Q: The target is a DUF3024 domain-containing protein from Betaproteobacteria.

Target sequence: MLHIELKEQIETTFDNTQVVSVTLCRDALELNLANGVEMVLRIVSPTEYAMNWRWGDAAQMSIDTAPVHKSLKTFPNHFHTVDGKVVDDPVTEIGAEPWRNVRTLIERLLAQPMLG

Starting nanobody binder: QVQLVESGGGLVQPGGSLRLSCAASGFNFRRYNMNWVRQPPGKGLEWVSDIKAKDGTTTYADSVEGRFTIIRDNDKKMVYLQMTSLKTEDTAVYYCARGFDTPHPPYRLFGVIYEGQGTQVTVSS

Backbone model:
Amino acid sequence: MLHIELKEQIETTFDNTQVVSVTLCRDALELNLANGVEMVLRIVSPTEYAMNWRWGDAAQMSIDTAPVHKSLKTFPNHFHTVDGKVVDDPVTEIGAEPWRNVRTLIERLLAQPMLG
Amino acid sequence: QVQLVESGGGLVQPGGSLRLSCAASGFNFRRYNMNWVRQPPGKGLEWVSDIKAKDGTTTYADSVEGRFTIIRDNDKKMVYLQMTSLKTEDTAVYYCARGFDTPHPPYRLFGVIYEGQGTQVTVSS
């Protein structure tokens, strides 16, 4: 249900010069952005999600809510950088509507595939 | 169209062995990590094992380490799970899944996509 709604919102908001494809996979969304970013989104709730992506041959990046990095200001959500570091989540607001977080991430990755 | 087709399940006795197969098509197999996940009766999915695309590194859930071996054949686009010393707790529907790396072992399901019907493994005396 949630991923079906998100898929429709992505398709309504972005055209094919931005998002080439959005595929509903059983419990996830798979996206291909026009700039070559490949994404897998698994959103269980506003407070439990993982947003994974890669760009070309660079190492995988992600934003997720796993409660394992207690020292971060944005705990529990955090960003795994292309360099393998774990930093505060610069994009999502935990507890916000899933569409707000997903849209913001797609817009940021269209501009900056590595968020910096 | 992406397809993952699992096979090789069956009824086995405790202590027995079984080899599961997964045929993949419709995506760039060499770019994805491959995984086995399972759904025990009346329970949610649990992650079992993965094998990395880049270097073939394998990892396993604690409950199966030492008993299960994941294998991939990139030329045939196949993934296998060799299971030995089977226990009644291993009873489940097994799915193969493709995905990116997941940075947290308890949360590995967040990075995987499974699409097949699965194959039933039943371990019963």

A: Every structure and change in binding described here is computed, not measured.

Q: The first trial is V112L, where the binder's Val112 only grazes the target's Arg42. Does this variant lose affinity?

A: No, it gains predicted affinity and becomes the parent, the design that further replacements build on. Leu112 makes a backbone hydrogen bond to Arg42. The binder's Tyr107 and Tyr114 gain hydrogen bonds to target Thr65 and Arg26, while its Tyr32 loses one to target Glu30. The longer side chain may seat the whole loop better.

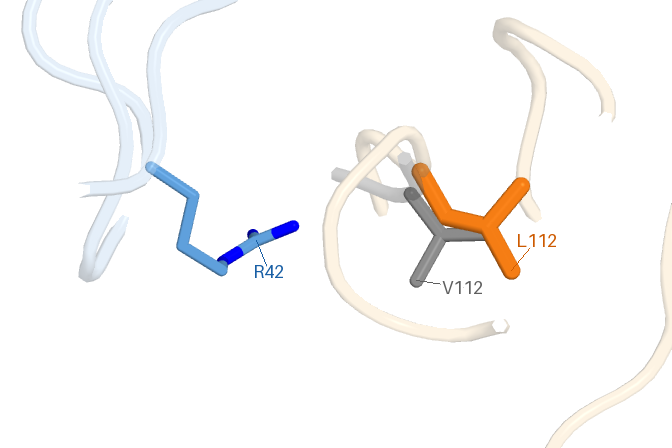
V112L beside target Arg42, with the old side chain gray, the new one orange and target residues blue. Throughout, dashed lines are the polar contacts of just the one model drawn; the text goes by what most predictions agree on, which may be fewer bonds.

Q: Can L112D, replacing the leucine whose backbone bonds to target Arg42, be regarded as beneficial?

A: No, it is predicted to be highly detrimental, so leucine stays. No reliable binding arrangement emerges, leaving no contacts to interpret. Possibly a carboxylate is too costly to shield from water here, even with an arginine nearby.

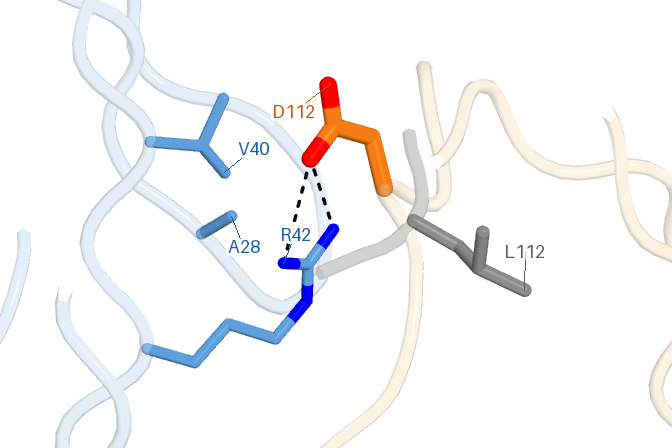
L112D with target Ala28, Val40 and Arg42.

Q: Binder His104 lies against target Ala66, Val68 and His69 and hydrogen-bonds to His78 and His80. Any binding benefit from H104V?

A: None. It's a predicted liability, and the parent stands. Valine finds no lasting contact, and binder Tyr107 lets go of target Thr65. This histidine-rich patch probably needs a hydrogen-bonding side chain, which valine lacks.

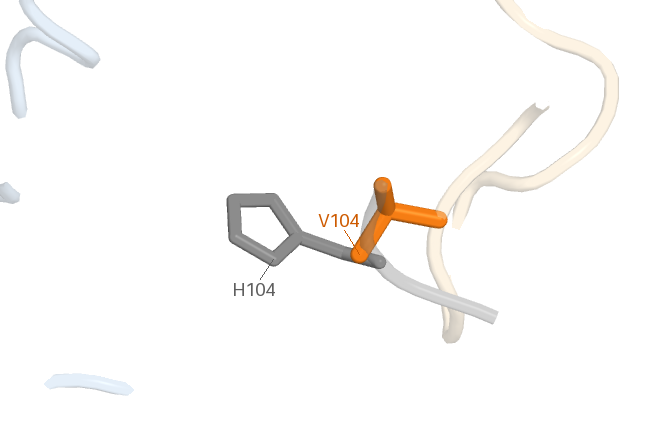
H104V, with the old binder overlaid on the new pose and no target residue near enough to draw.

Q: Binder Phe100 rests on target Val40, Asn52, Trp53, Arg54 and Gln60. Give me a call on F100W: keep, cut, or indifferent?

A: Cut; modelled binding worsens. Tryptophan keeps those neighbours and also reaches target Glu38 and Met39, but binder His104 loses touch with target Val68 and His69, and binder Tyr107 loses its hydrogen bond. The larger ring may make room for itself at the expense of the rest of the loop.

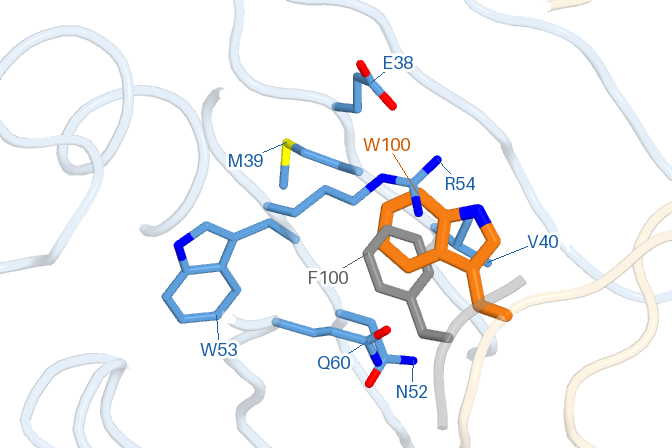
F100W among target Glu38, Met39, Val40, Asn52, Trp53, Arg54 and Gln60.

Q: F100L puts leucine in place of that same ring, on the patch around target Trp53. Compare it with the parent: which binds more tightly?

A: The parent does, by a wide predicted margin, so Phe100 stays. Leucine touches the same target residues, and although binder Tyr114 loses its backbone bond to target Arg26, the contacts hardly explain so large a drop. A flat aromatic face may fit this surface more closely than a branched chain.

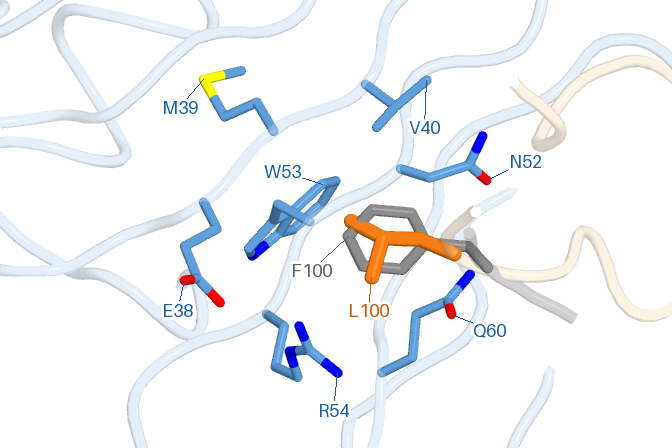
F100L against the target patch that includes Val40, Asn52, Trp53, Arg54 and Gln60.

Q: H104D replaces the binder histidine that hydrogen-bonds to target His78 and His80. Does this variant lose affinity?

A: No, computed affinity rises, and this is the new parent. Asp104 keeps both bonds, adds one to target His69 and still touches Ala66 and Val68, while binder Pro106 now meets Val68 too. A compact carboxylate likely suits the clustered histidines, which can donate hydrogen bonds, well enough to outweigh repulsion from the target's nearby Asp64.

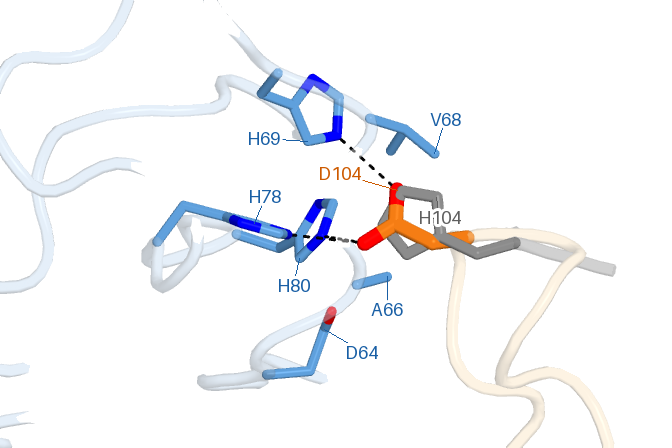
H104D amid target Asp64, Ala66, Val68, His69, His78 and His80.

Q: Binder Asp101 has a backbone hydrogen bond to target Gln60. Can D101T be regarded as beneficial?

A: No, it is predicted to be inconsequential, and the parent keeps aspartate. Threonine makes the same bond. Because that contact uses the main chain, the choice between these side chains probably matters little.

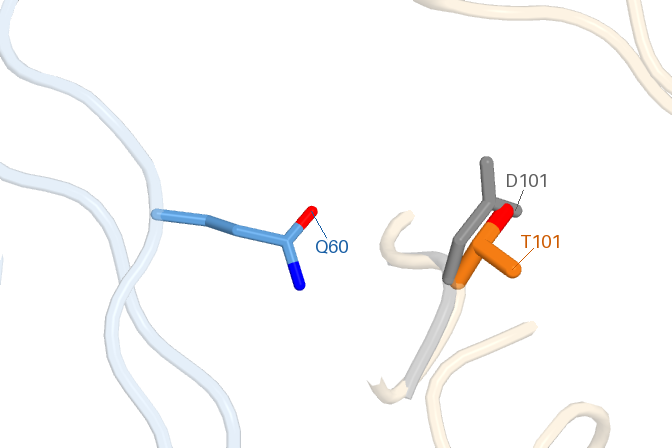
D101T next to target Gln60.

Q: Binder Phe110 covers target Arg42, Val44, Tyr49 and Ala50, with a backbone hydrogen bond to Arg42. Any binding benefit from F110L?

A: None. It is expected to weaken binding and is dropped. Leucine still touches Arg42 and Ala50 but gives up Val44, Tyr49 and the hydrogen bond. It seems too small to span these strand residues as the ring does.

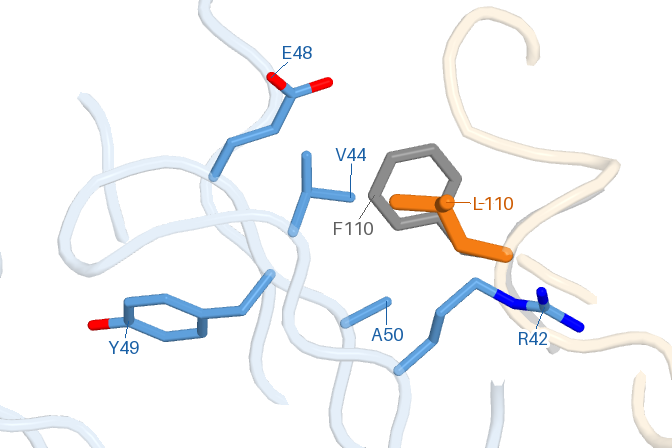
F110L over target Arg42, Val44, Glu48, Tyr49 and Ala50.

Q: Binder Tyr107 lies along target Tyr49, Asp64, Thr65 and Ala66 and hydrogen-bonds to Thr65. Your call on Y107A: keep, cut, or indifferent?

A: Cut; predicted binding worsens sharply. Alanine merely brushes Ala66, and binder Tyr114 loses its backbone bond to target Arg26. A methyl group offers neither tyrosine's broad surface nor its polar tip, which probably accounts for the loss.

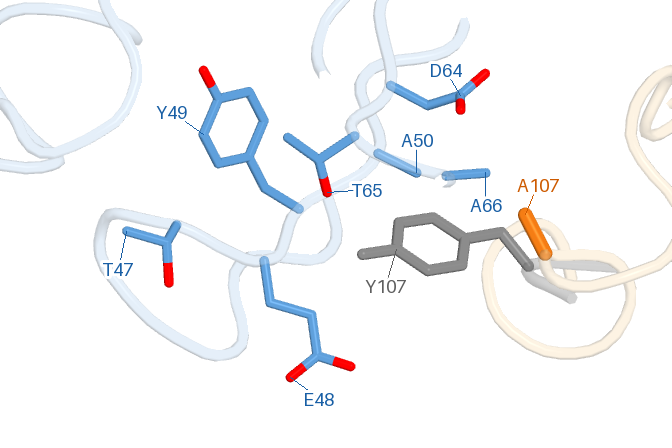
Y107A with target residues including Tyr49, Asp64, Thr65 and Ala66.

Q: F110P replaces the binder phenylalanine that holds target Arg42 by both ring and backbone. Which binds more tightly, this variant or the parent?

A: The parent, by far in the prediction, and it is retained. The variant cannot be placed on the target with any certainty. Proline lacks both an aromatic ring and a backbone NH, and it restricts the main chain, so it may distort the loop as well as shrink the contact.

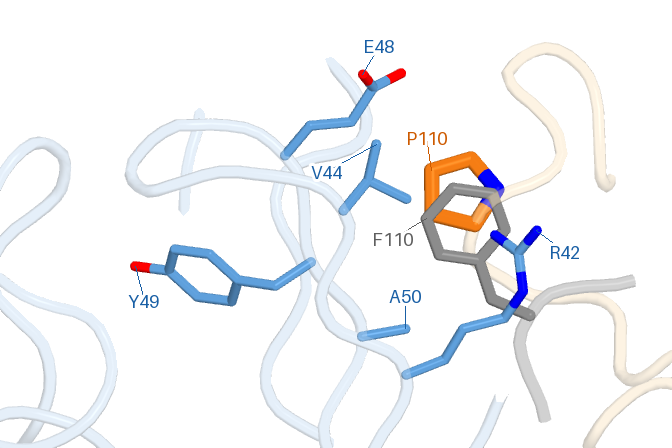
F110P with target Arg42, Val44, Glu48, Tyr49 and Ala50.

Q: Binder Asp104 hydrogen-bonds to target His69, His78 and His80, close to the like-charged Asp64. Does the D104N variant lose affinity?

A: Yes, predicted affinity is lost, so aspartate stays. Asparagine keeps the histidine bonds and even adds one to Asp64, so the contacts alone don't explain it. As the two side chains are similar in size, the negative charge itself may help, particularly if a histidine is partly protonated.

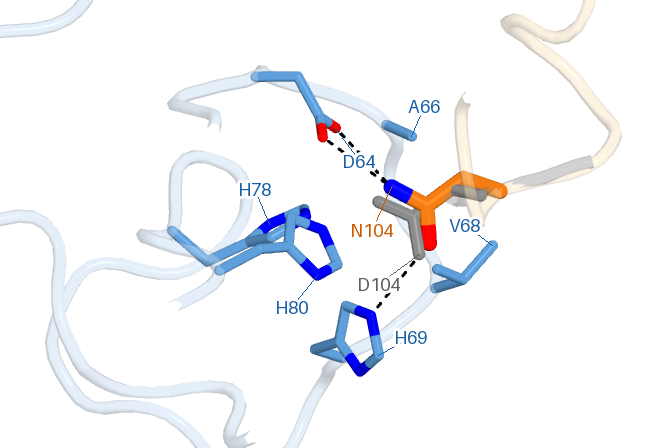
D104N among target Asp64, Ala66, Val68, His69, His78 and His80.

Q: Binder Arg31 forms salt bridges with target Glu38 and Asp57, and hydrogen bonds with Gly56 and the like-charged Arg54. Can R31S be regarded as beneficial?

A: No, computed binding is about the same, and the parent is unchanged. Serine retains only a glancing contact with Arg54. The salt bridges may be worth little overall, since water competes for charged groups and Arg54 would repel the binder's arginine.

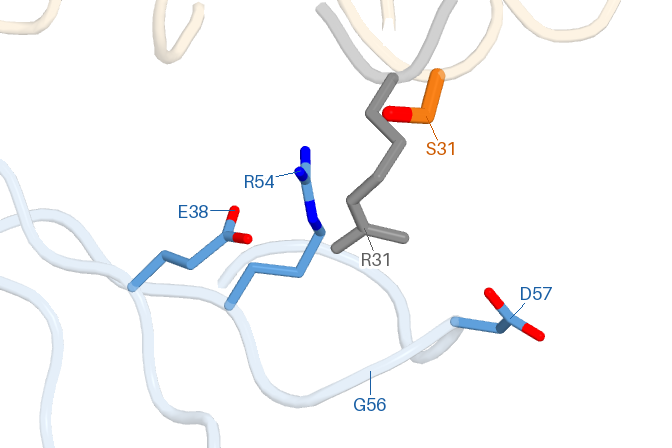
R31S near target Glu38, Arg54, Gly56 and Asp57.

Q: Any binding benefit from D104Y, replacing the aspartate bonded to the target's histidine cluster?

A: None. It's a severe predicted liability and is discarded. Tyrosine bonds to target His69 and His80 but not His78. Binder Pro106 leaves target Val68, and binder Tyr107 leaves target Tyr49 and Asp64. The bulky ring probably displaces its neighbours while also giving up the charge.

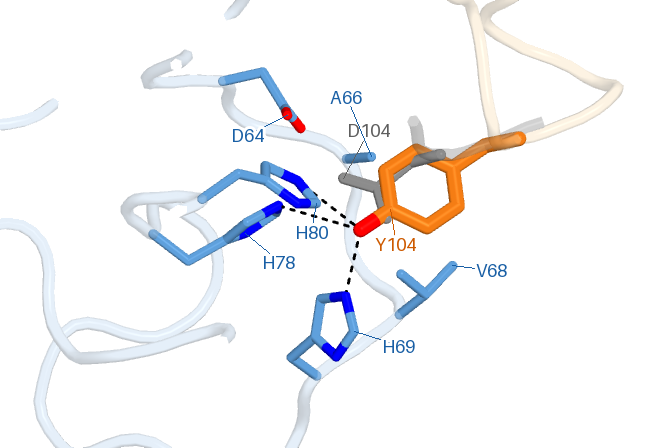
D104Y beside target Asp64, Ala66, Val68, His69, His78 and His80.

Q: F100R replaces the binder ring lying across target Val40, Asn52, Trp53, Arg54 and Gln60. Keep, cut, or indifferent?

A: Cut; binding is expected to be much worse, and the modelled complex is too uncertain to show contacts. A flexible, positive side chain is plausibly a poor substitute for a nonpolar ring, especially beside Arg54.

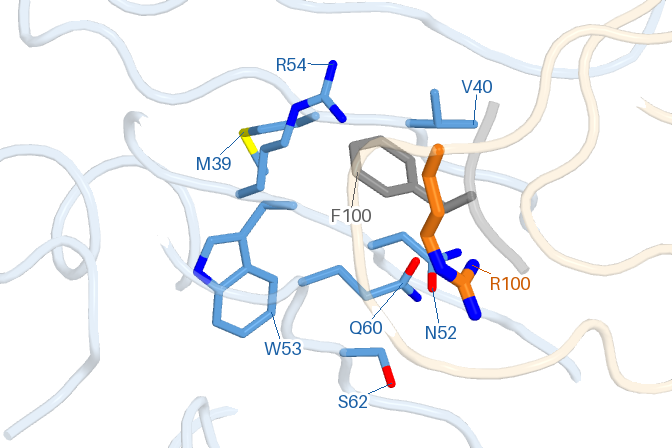
F100R overlaid on the earlier design's pose, with target residues including Val40, Trp53, Arg54 and Gln60.

Q: R31W replaces the binder arginine paired with target Glu38 and Asp57. Compare the variant with the parent: which binds more tightly?

A: The parent is predicted to bind far more tightly and remains in place. Tryptophan scarcely reaches Asp57, and binder Tyr114 loses its backbone bond to target Arg26. Serine sheds the same salt bridges harmlessly, so the likelier problem is a bulky, largely nonpolar ring among charged residues.

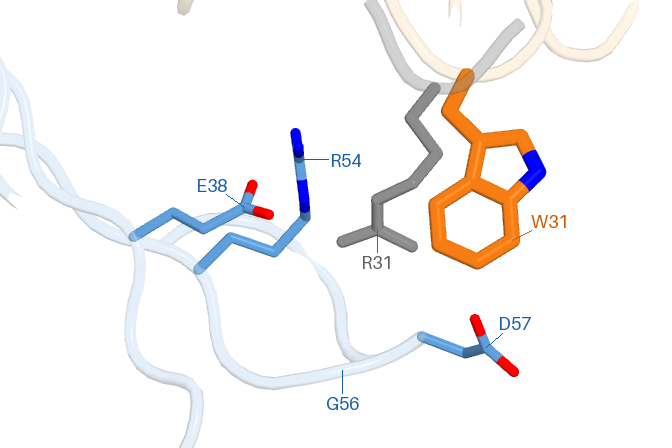
R31W near target Glu38, Arg54, Gly56 and Asp57.

Q: Binder Ile113 sits against target Cys25, Glu30 and Val40. Does the I113L variant lose affinity?

A: No, it gains modelled affinity and becomes the parent. Leucine touches the same residues, and binder Glu115 now reaches Cys25. That contact also appears in poorer variants, so it explains little. Moving the branch point away from the backbone may allow a more comfortable fit.

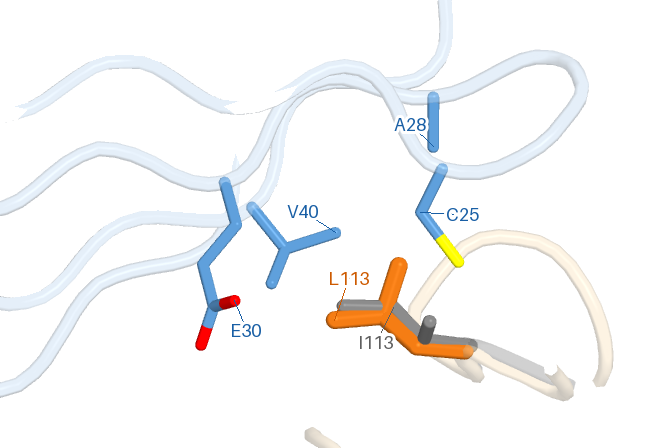
I113L against target Cys25, Ala28, Glu30 and Val40.

Q: Which design is best overall?

A: The one carrying H104D+V112L+I113L. It has a confidently modelled interface and is predicted to bind far better than the starting nanobody.

Final sequence: QVQLVESGGGLVQPGGSLRLSCAASGFNFRRYNMNWVRQPPGKGLEWVSDIKAKDGTTTYADSVEGRFTIIRDNDKKMVYLQMTSLKTEDTAVYYCARGFDTPDPPYRLFGLLYEGQGTQVTVSS

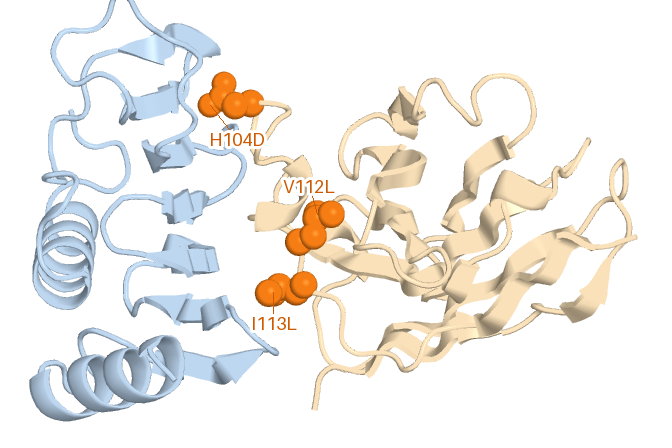
The whole final complex, target pale blue and binder pale orange, with the side chains changed by H104D+V112L+I113L as orange spheres.

Q: What does this target want from a binder?

A: The predictions favor an interface carried by the binder's long loop. They favor aromatics at three positions: Phe100 against target Val40 and Asn52 through Arg54, Tyr107 along target Tyr49 and Asp64 through Ala66, and Phe110 across target Arg42, Val44, Tyr49 and Ala50. Binder position 104 does best with small, negative aspartate facing target His69, His78 and His80. Leucine is preferred at binder positions 112 and 113, beside target Arg42 and Val40 respectively.

They disfavor shrinking those aromatics, and also tryptophan or arginine at 100, proline at 110, aspartate at 112, and every alternative to aspartate tried at 104. Binder position 101 tolerates threonine, and position 31 can give up its salt bridges for a small serine, but a bulky tryptophan there is best avoided.